The target was an Asp23/Gls24 family envelope stress response protein from Corynebacterium: MSDSVESPTTRFELDAPAAHRIVEAVLGTQGVAKLHAGSFGEVSLLYPGQRIAGLKRPNPRDDRHLEVHIVFDMAEQVPVKDVAEGARAAALEACSELSRVDVVVADAISSALDTNKE

The starting binder was a nanobody (VHH): QVQLVESGGGSVQAGGSLRLSCAASGSILNFGAMGWFRQAPGKEREGVAALVMYDESTYYADSVKGRFTVSLDNAKNTVYLQMNSLKPEDTALYYCAAALKYRRQQLDPSNYNYWGQGTQVTVSA

Structure prediction before any mutation:
Amino acid sequence: MSDSVESPTTRFELDAPAAHRIVEAVLGTQGVAKLHAGSFGEVSLLYPGQRIAGLKRPNPRDDRHLEVHIVFDMAEQVPVKDVAEGARAAALEACSELSRVDVVVADAISSALDTNKE
Amino acid sequence: QVQLVESGGGSVQAGGSLRLSCAASGSILNFGAMGWFRQAPGKEREGVAALVMYDESTYYADSVKGRFTVSLDNAKNTVYLQMNSLKPEDTALYYCAAALKYRRQQLDPSNYNYWGQGTQVTVSA
């Protein structure tokens, strides 16, 4: 039915500005150190003139389903499950058009917040 | 641990160009950011340029905008600083640095975990 009423199922395309907003929200989550680009840099979205690492569409036909790969920071002492849930929630809040976000905790590090002693 | 090795420093006349290189011993994709810093005699170390790994976005100190360009080459595991239109005020020891974790203040040296030995840049009037 091609009537004048817009529905929530109208086509959505995840563009570069939205992808950046999602990444910034995920990176602001306590316990997330950075995004993970996969072992060979294969986890990314490609846009004209830029690459955004750490995001993947599990189904290329579904821009509303996003996979987010993160590196967990053990030094912040937040359980990894809570870090993953925080990242998922942050992504959904940053882009309400998403219907599903899966978080992959691909690696862990322990950061140190040492100041430069010079 | 990660080792960073700078090269490309030297002496040049004002208006000239230099390209600094920073080779990392491990994959640069494992960092949140890489940056270039400099320190002139009697001055504080200051951020010059930085590159954020997830989207390769770049950040510059106001004093170098339009003259300096940071870039990377994933195949060579190397970050570059192209310095054009050099001025005597650019004379300093230039450091490459890498951050384990992403932080929003990309030119803040306290966010960086690993540092190179530095390479001298001298710009004659």

Residues are numbered sequentially along each chain, not by an antibody scheme. Every structure and every verdict on binding came from computation, and none was measured.

The target site combined a helix bearing His20, Val23, Glu24 and Leu27, strands bearing Ala33, Lys34, Leu35, Ile52 and Ala53, and the acidic pair Asp73 and Glu76. In the starting model, the binder's CDR1 met target Lys34, CDR2 lay against helix and strands, and CDR3 reached the helix, Ala33 and the acidic pair.

## Variant 1: position 100

Editing binder Leu100 to Arg, in CDR3, gave a far poorer predicted binder. Leucine had only grazed target Lys34 and Ile109, yet with arginine the complex could not be modelled reliably. The broad guanidinium group may have been hard to accommodate, though such faint contacts explained little.

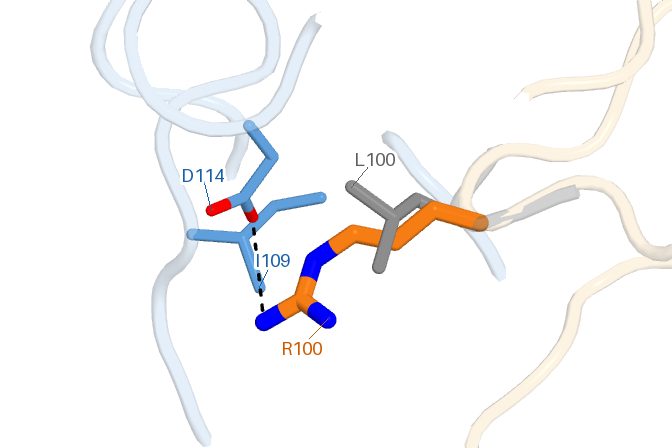
Leu100 to Arg is shown near target Ile109 and Asp114, with the old side chain gray, the new one orange and target residues blue. These views use one predicted model apiece and draw its polar contacts as dashes; the text counts only contacts that most of the models share.

## Variant 2: positions 54, 55 and 109

Tyr54 to Leu and Asp55 to Phe in CDR2, with Pro109 to Leu in CDR3, made a much poorer predicted binder. Tyr54 had rested against target Val23, Leu27, Leu35 and Ile52 and hydrogen-bonded to Glu24. Asp55 had bonded to target His20, while Pro109 had no lasting contact. No trustworthy pose emerged. Losing an aromatic ring and two polar groups was a plausible cause, but the edits could not be separated.

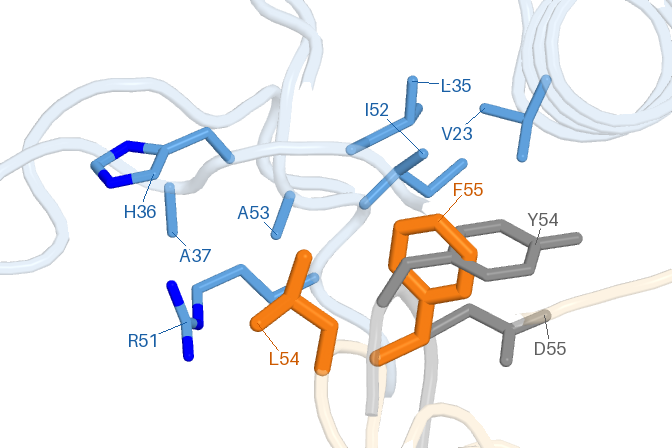
Tyr54 to Leu and Asp55 to Phe are shown with target Val23, Leu35, Ile52 and Ala53.

## Variant 3: position 102

With Tyr102 to Trp in CDR3, the design became a far poorer predicted binder. Tyrosine had lain against target Leu27, hydrogen-bonded to Glu24 and paired backbones with Ala33. The variant's placement was uncertain. Tryptophan lacks the hydroxyl, so this baseline may have depended on the bond to Glu24.

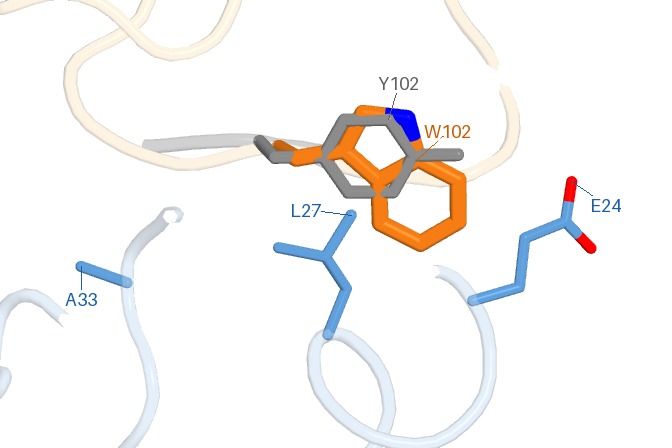
Tyr102 to Trp appears beside target Glu24, Leu27 and Ala33.

## Variant 4: position 32

Gly32 to Ala, in CDR1, produced a far better predicted binder and replaced the starting design as the baseline. Glycine had scarcely reached target Lys34, whereas alanine packed against it. A backbone hydrogen bond to Lys34 moved from binder Asn30 to Leu29, and binder Lys101 gained a bond to the backbone of target Val32. The added methyl probably filled a small gap, and it may also have steadied the loop, since alanine permits fewer backbone shapes.

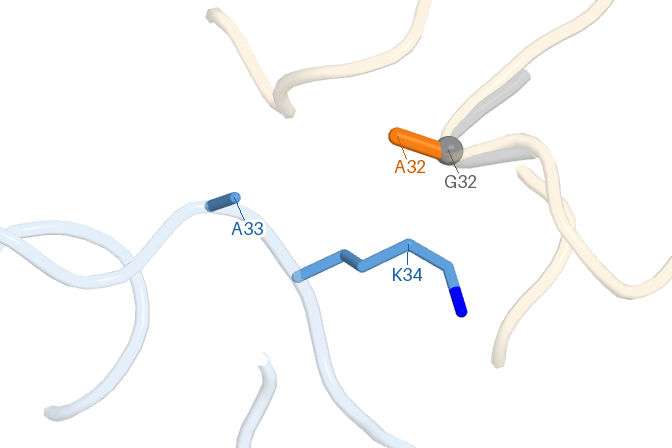
Gly32 to Ala is drawn with target Ala33 and Lys34.

## Variant 5: position 112

Changing CDR3's Tyr112 to Gly left a much poorer predicted binder. The tyrosine had made no consistent target contact, so the interface did not explain why the model lost a dependable pose. Replacing a large ring with flexible glycine may have removed the loop's internal support.

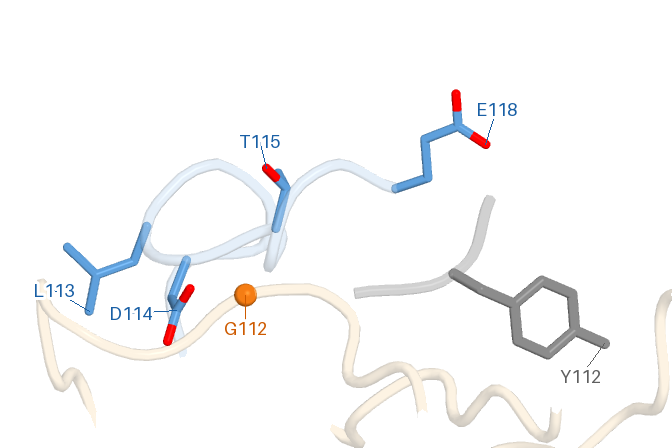
Tyr112 to Gly is overlaid on the baseline pose near target Leu113, Asp114, Thr115 and Glu118.

## Variant 6: position 109

After Pro109 to Val, the design was about as good a predicted binder as the baseline, which kept proline. Neither residue touched the target consistently, and CDR3 apparently did not need proline's rigid ring here.

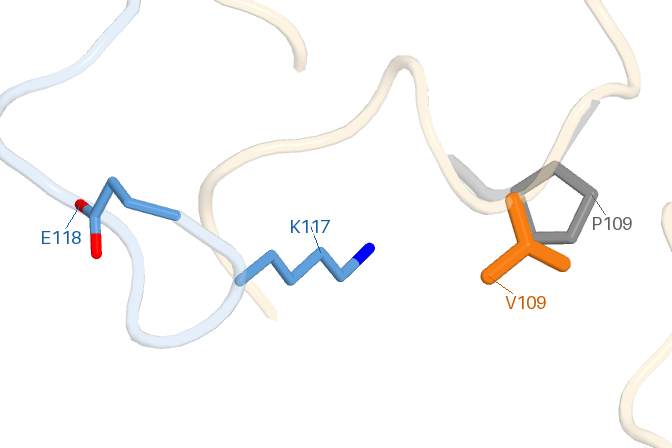
Pro109 to Val is shown with target Lys117 and Glu118.

## Variant 7: positions 54, 100 and 112

Together, Tyr54 to Trp, Leu100 to Lys and Tyr112 to Phe yielded a better predicted binder, and all three were carried forward. Trp54 kept the backbone pairing with target Ala53 and spread across His20, Val23, Glu24, Leu27 and Ile52, giving up the Leu35 contact and the hydrogen bond to Glu24. Lys100 lay along target Ile109 and bonded to the backbones of Ser110 and Leu113. Phe112 made no stable contact.

Elsewhere, binder Lys101 lost its bond to target Val32, and binder Tyr102 its bond to Glu24. Broader packing and lysine's reach may have outweighed those losses, but no single edit could be credited.

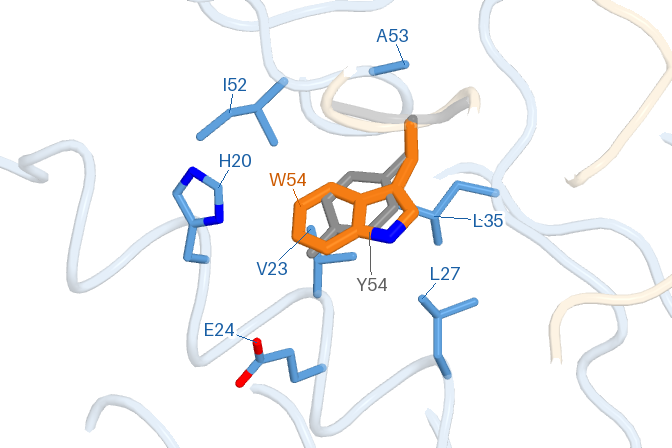
Tyr54 to Trp is shown among target His20, Val23, Glu24, Leu27, Leu35, Ile52 and Ala53.

## Variant 8: position 31

Phe31 to Glu, in CDR1, made a better predicted binder and became the baseline. Both side chains merely brushed target Lys34, so there was no new salt bridge to credit. The gains lay next door: binder Leu29 settled against target Ala37 and Gly41, and binder Asn30 regained its backbone bond to Lys34. The edit seemed to act indirectly, by changing how the loop sat.

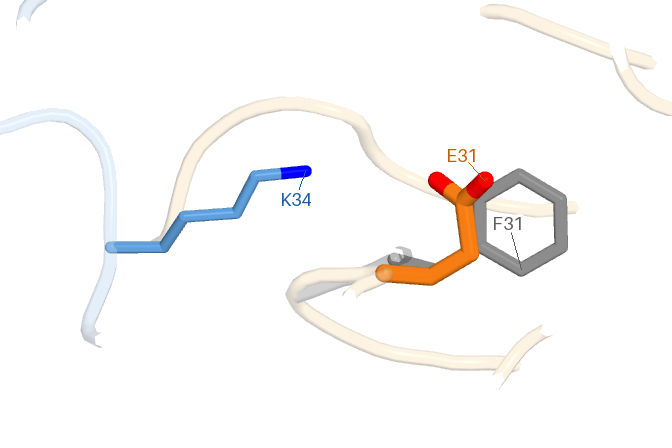
Phe31 to Glu appears beside target Lys34.

## Variant 9: position 102

On this baseline, Tyr102 to Trp gave neither a better nor a poorer predicted binder, and tyrosine stayed. Both residues leaned on target Leu27 and paired backbones with Ala33. Unlike in variant 3, tyrosine had no bond to Glu24 to lose, which may explain the tolerance, as might the added contacts elsewhere. The same edit behaved differently in a different background.

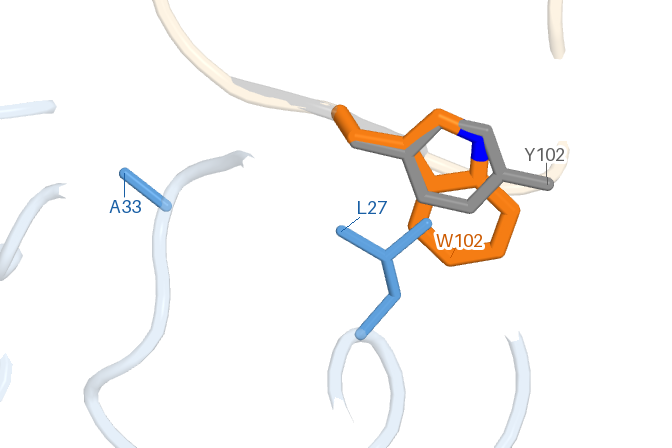
Tyr102 to Trp is drawn with target Leu27 and Ala33.

## Variant 10: positions 31, 100 and 102

Combining Glu31 to Gln, Lys100 to His and Tyr102 to Val resulted in a far poorer predicted binder. Glu31 had hardly met the target, but Lys100 had contacted target Ile109 and, through its backbone, Lys34, while Tyr102 had covered Leu27. The shorter replacements may have fallen short of those surfaces, although without a credible pose the cause remained open.

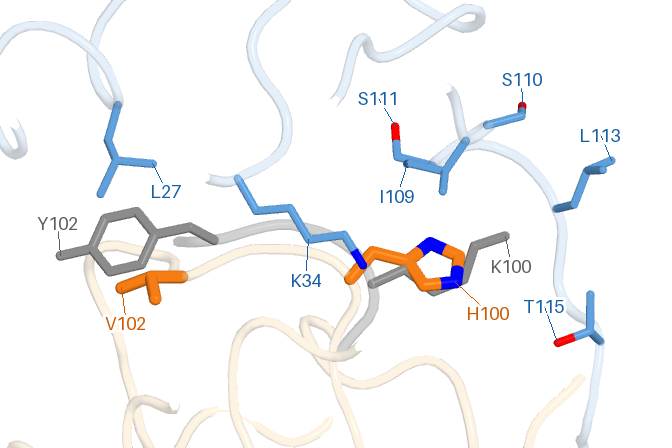
Lys100 to His and Tyr102 to Val are overlaid on the baseline pose near target Leu27, Lys34 and Ile109.

## Variant 11: positions 30, 54 and 101

The variant carrying Asn30 to Ser, Trp54 to Tyr and Lys101 to Arg was a much poorer predicted binder. Ser30 kept the backbone bond to target Lys34 but lacked asparagine's bonds to His36 and the backbones of Ala37 and Gly38. Binder Leu29 also lost its hold on that target loop. Tyr54 resumed its original contacts, and Arg101 preserved the salt bridges to target Asp73 and Glu76. A loosened CDR1 and a smaller ring at 54 could both have contributed.

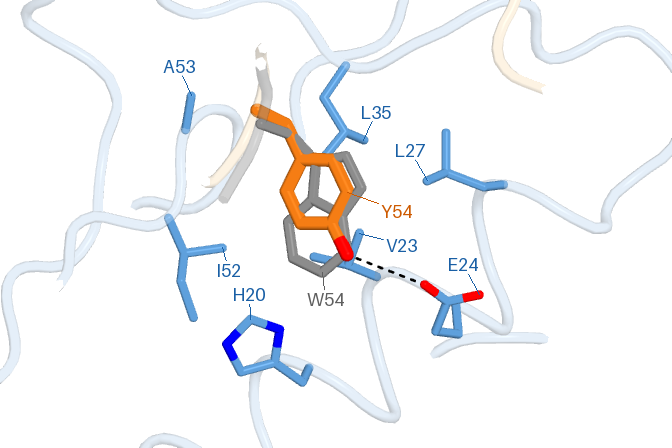
Trp54 to Tyr is shown with target His20, Val23, Glu24, Leu27, Leu35 and Ile52.

## Variant 12: position 104

Arg104 to Tyr, in CDR3, led to a far poorer predicted binder. Arginine had formed a salt bridge with target Glu24 in the starting design but only skimmed it in this baseline, and the variant could not be placed with confidence. Longer-range attraction to the acid may have mattered, though the contacts did not account for so large a drop.

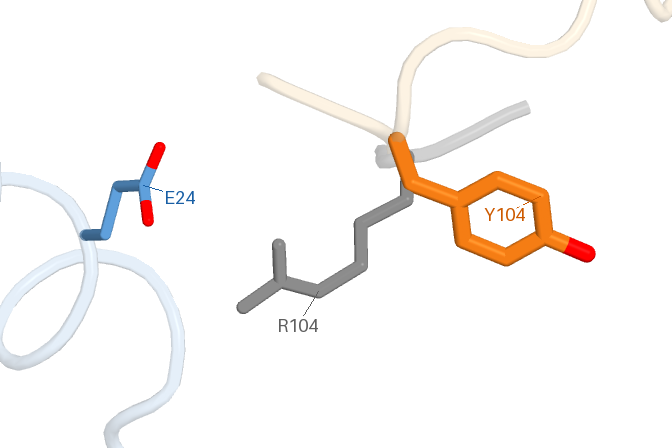
Arg104 to Tyr is overlaid on the baseline pose beside target Glu24.

## Variant 13: positions 54, 55 and 101

With Trp54 to Gln, Asp55 to Asn and Lys101 to Val, the nanobody was a much poorer predicted binder. Gln54 retained the backbone pairing but packed only against target Leu35. Asn55 touched target His20 without hydrogen-bonding to it, and uncharged Val101 could not bridge to Asp73 or Glu76. Losing hydrophobic coverage and charge pairing together probably outweighed a new backbone bond between binder Asn113 and target Asn116.

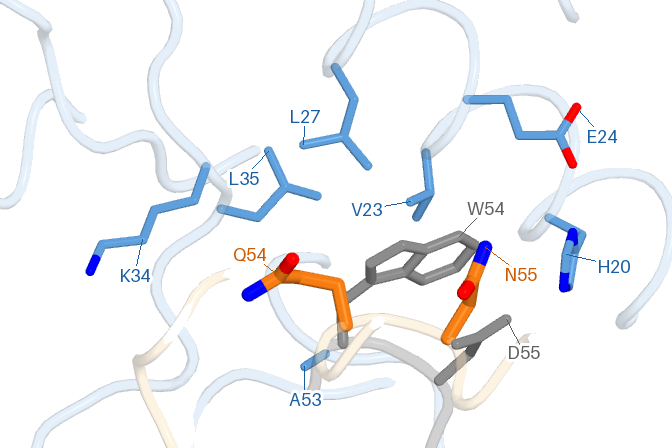
Trp54 to Gln and Asp55 to Asn appear with target His20, Val23, Glu24, Leu27 and Leu35.

## Variant 14: position 29

Editing CDR1's Leu29 to Lys gave a poorer predicted binder. Leucine had nestled against target Ala37, Phe40 and Gly41, whereas lysine only grazed the last two. Binder Asp55 also lost its bond to target His20, although binder Asn113 gained bonds to target Asp114, Thr115 and Asn116. The largely nonpolar patch probably suited a branched hydrocarbon better than a charged chain.

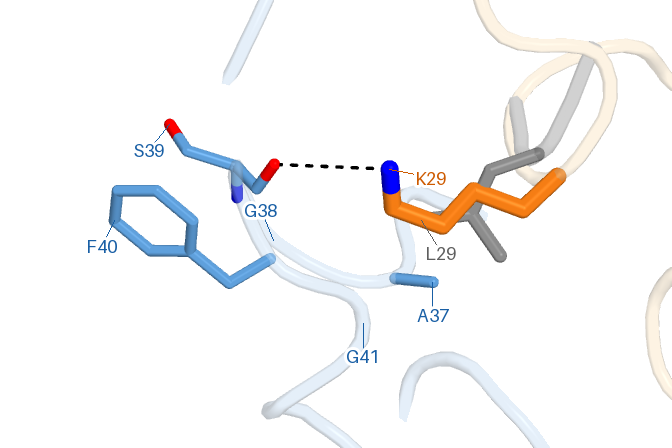
Leu29 to Lys is drawn along the target loop from Ala37 to Gly41.

## Variant 15: positions 55, 100 and 101

Asp55 to Ile, Lys100 to Leu and Lys101 to Arg added up to a far poorer predicted binder. Ile55 traded the hydrogen bond to target His20 for packing against His20 and Ile52. Leu100 lost the contact with target Ile109, while Arg101 kept both salt bridges. Binder Leu29 slipped off its patch, as in variant 11. Both variants carried Arg101, which made that edit suspect, but it was never tested alone.

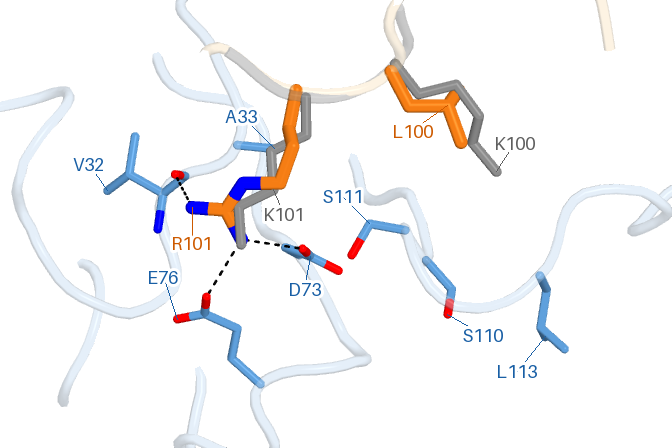
Lys101 to Arg and Lys100 to Leu are shown with target Val32, Ala33, Asp73, Glu76 and Ser111.

## Variant 16: position 29

Leu29 to Pro turned the design into a much poorer predicted binder. Leucine's packing against target Ala37, Phe40 and Gly41 shrank to a faint touch on Ala37, and binder Asp55 lost its bond to target His20. Proline's short ring likely lacked the reach and may also have distorted CDR1.

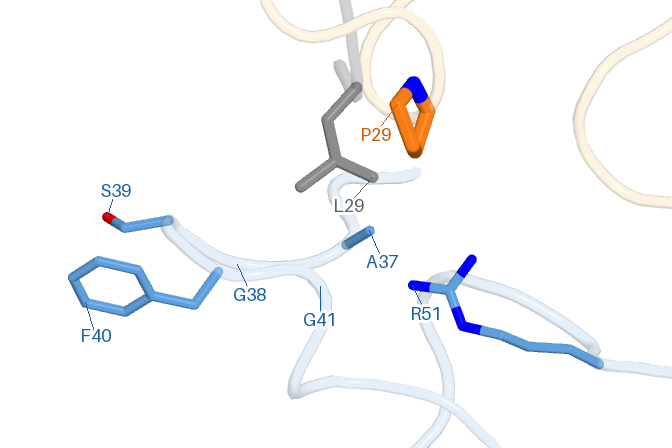
Leu29 to Pro appears with target Ala37 through Gly41 and Arg51.

## Variant 17: position 54

Trp54 to Met made a poorer predicted binder. Methionine kept target Val23, Leu27 and the backbone pairing with Ala53, and picked up Leu35, but lost His20, Glu24 and Ile52. This single edit suggested that the indole's broad, flat face mattered beyond its hydrophobicity.

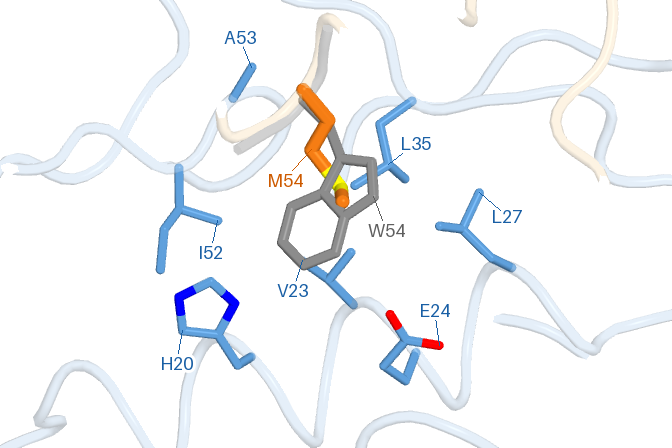
Trp54 to Met is shown among target His20, Val23, Glu24, Leu27, Leu35, Ile52 and Ala53.

## The resulting design

Variant 8 was the best overall, a far better predicted binder than the start, with a confidently modelled interface. It carried Phe31 to Glu, Gly32 to Ala, Tyr54 to Trp, Leu100 to Lys and Tyr112 to Phe.

Its sequence was: QVQLVESGGGSVQAGGSLRLSCAASGSILNEAAMGWFRQAPGKEREGVAALVMWDESTYYADSVKGRFTVSLDNAKNTVYLQMNSLKPEDTALYYCAAAKKYRRQQLDPSNFNYWGQGTQVTVSA

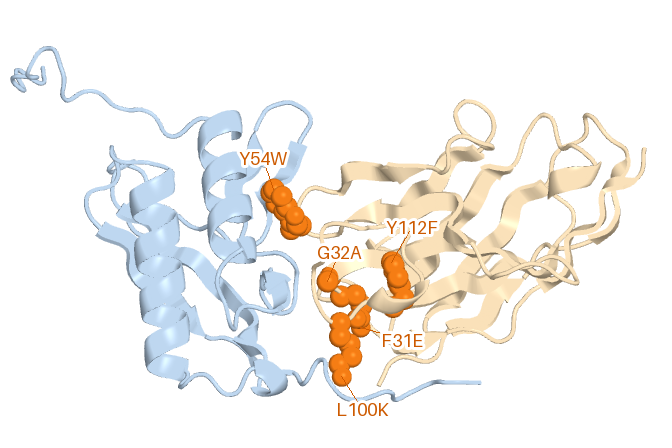
The whole final complex is shown with the target pale blue, the binder pale orange and side chains that differ from the start as orange spheres.

The predictions favored a binder that engaged this target with all three CDRs. In CDR1, that meant hydrophobic Leu29 against the target loop around Phe40, the Asn30 amide bonding to the same loop, and small Ala32 against target Lys34, with Glu31 apparently helping indirectly. In CDR2, it meant a broad aromatic at 54 across the helix face and Ile52, with Asp55 bonding to target His20. In CDR3, it meant Lys100 along target Ile109, Lys101 at the acidic pair, and an aromatic at 102 over target Leu27. Support for Asn30, Asp55 and both lysines came only from contacts and combined edits.

The predictions disfavored lysine or proline at binder position 29, smaller side chains at 54, arginine at 100, tyrosine at 104 and glycine at 112. The last three replaced residues with little or no target contact, so a sparse contact pattern did not make a position safe to edit.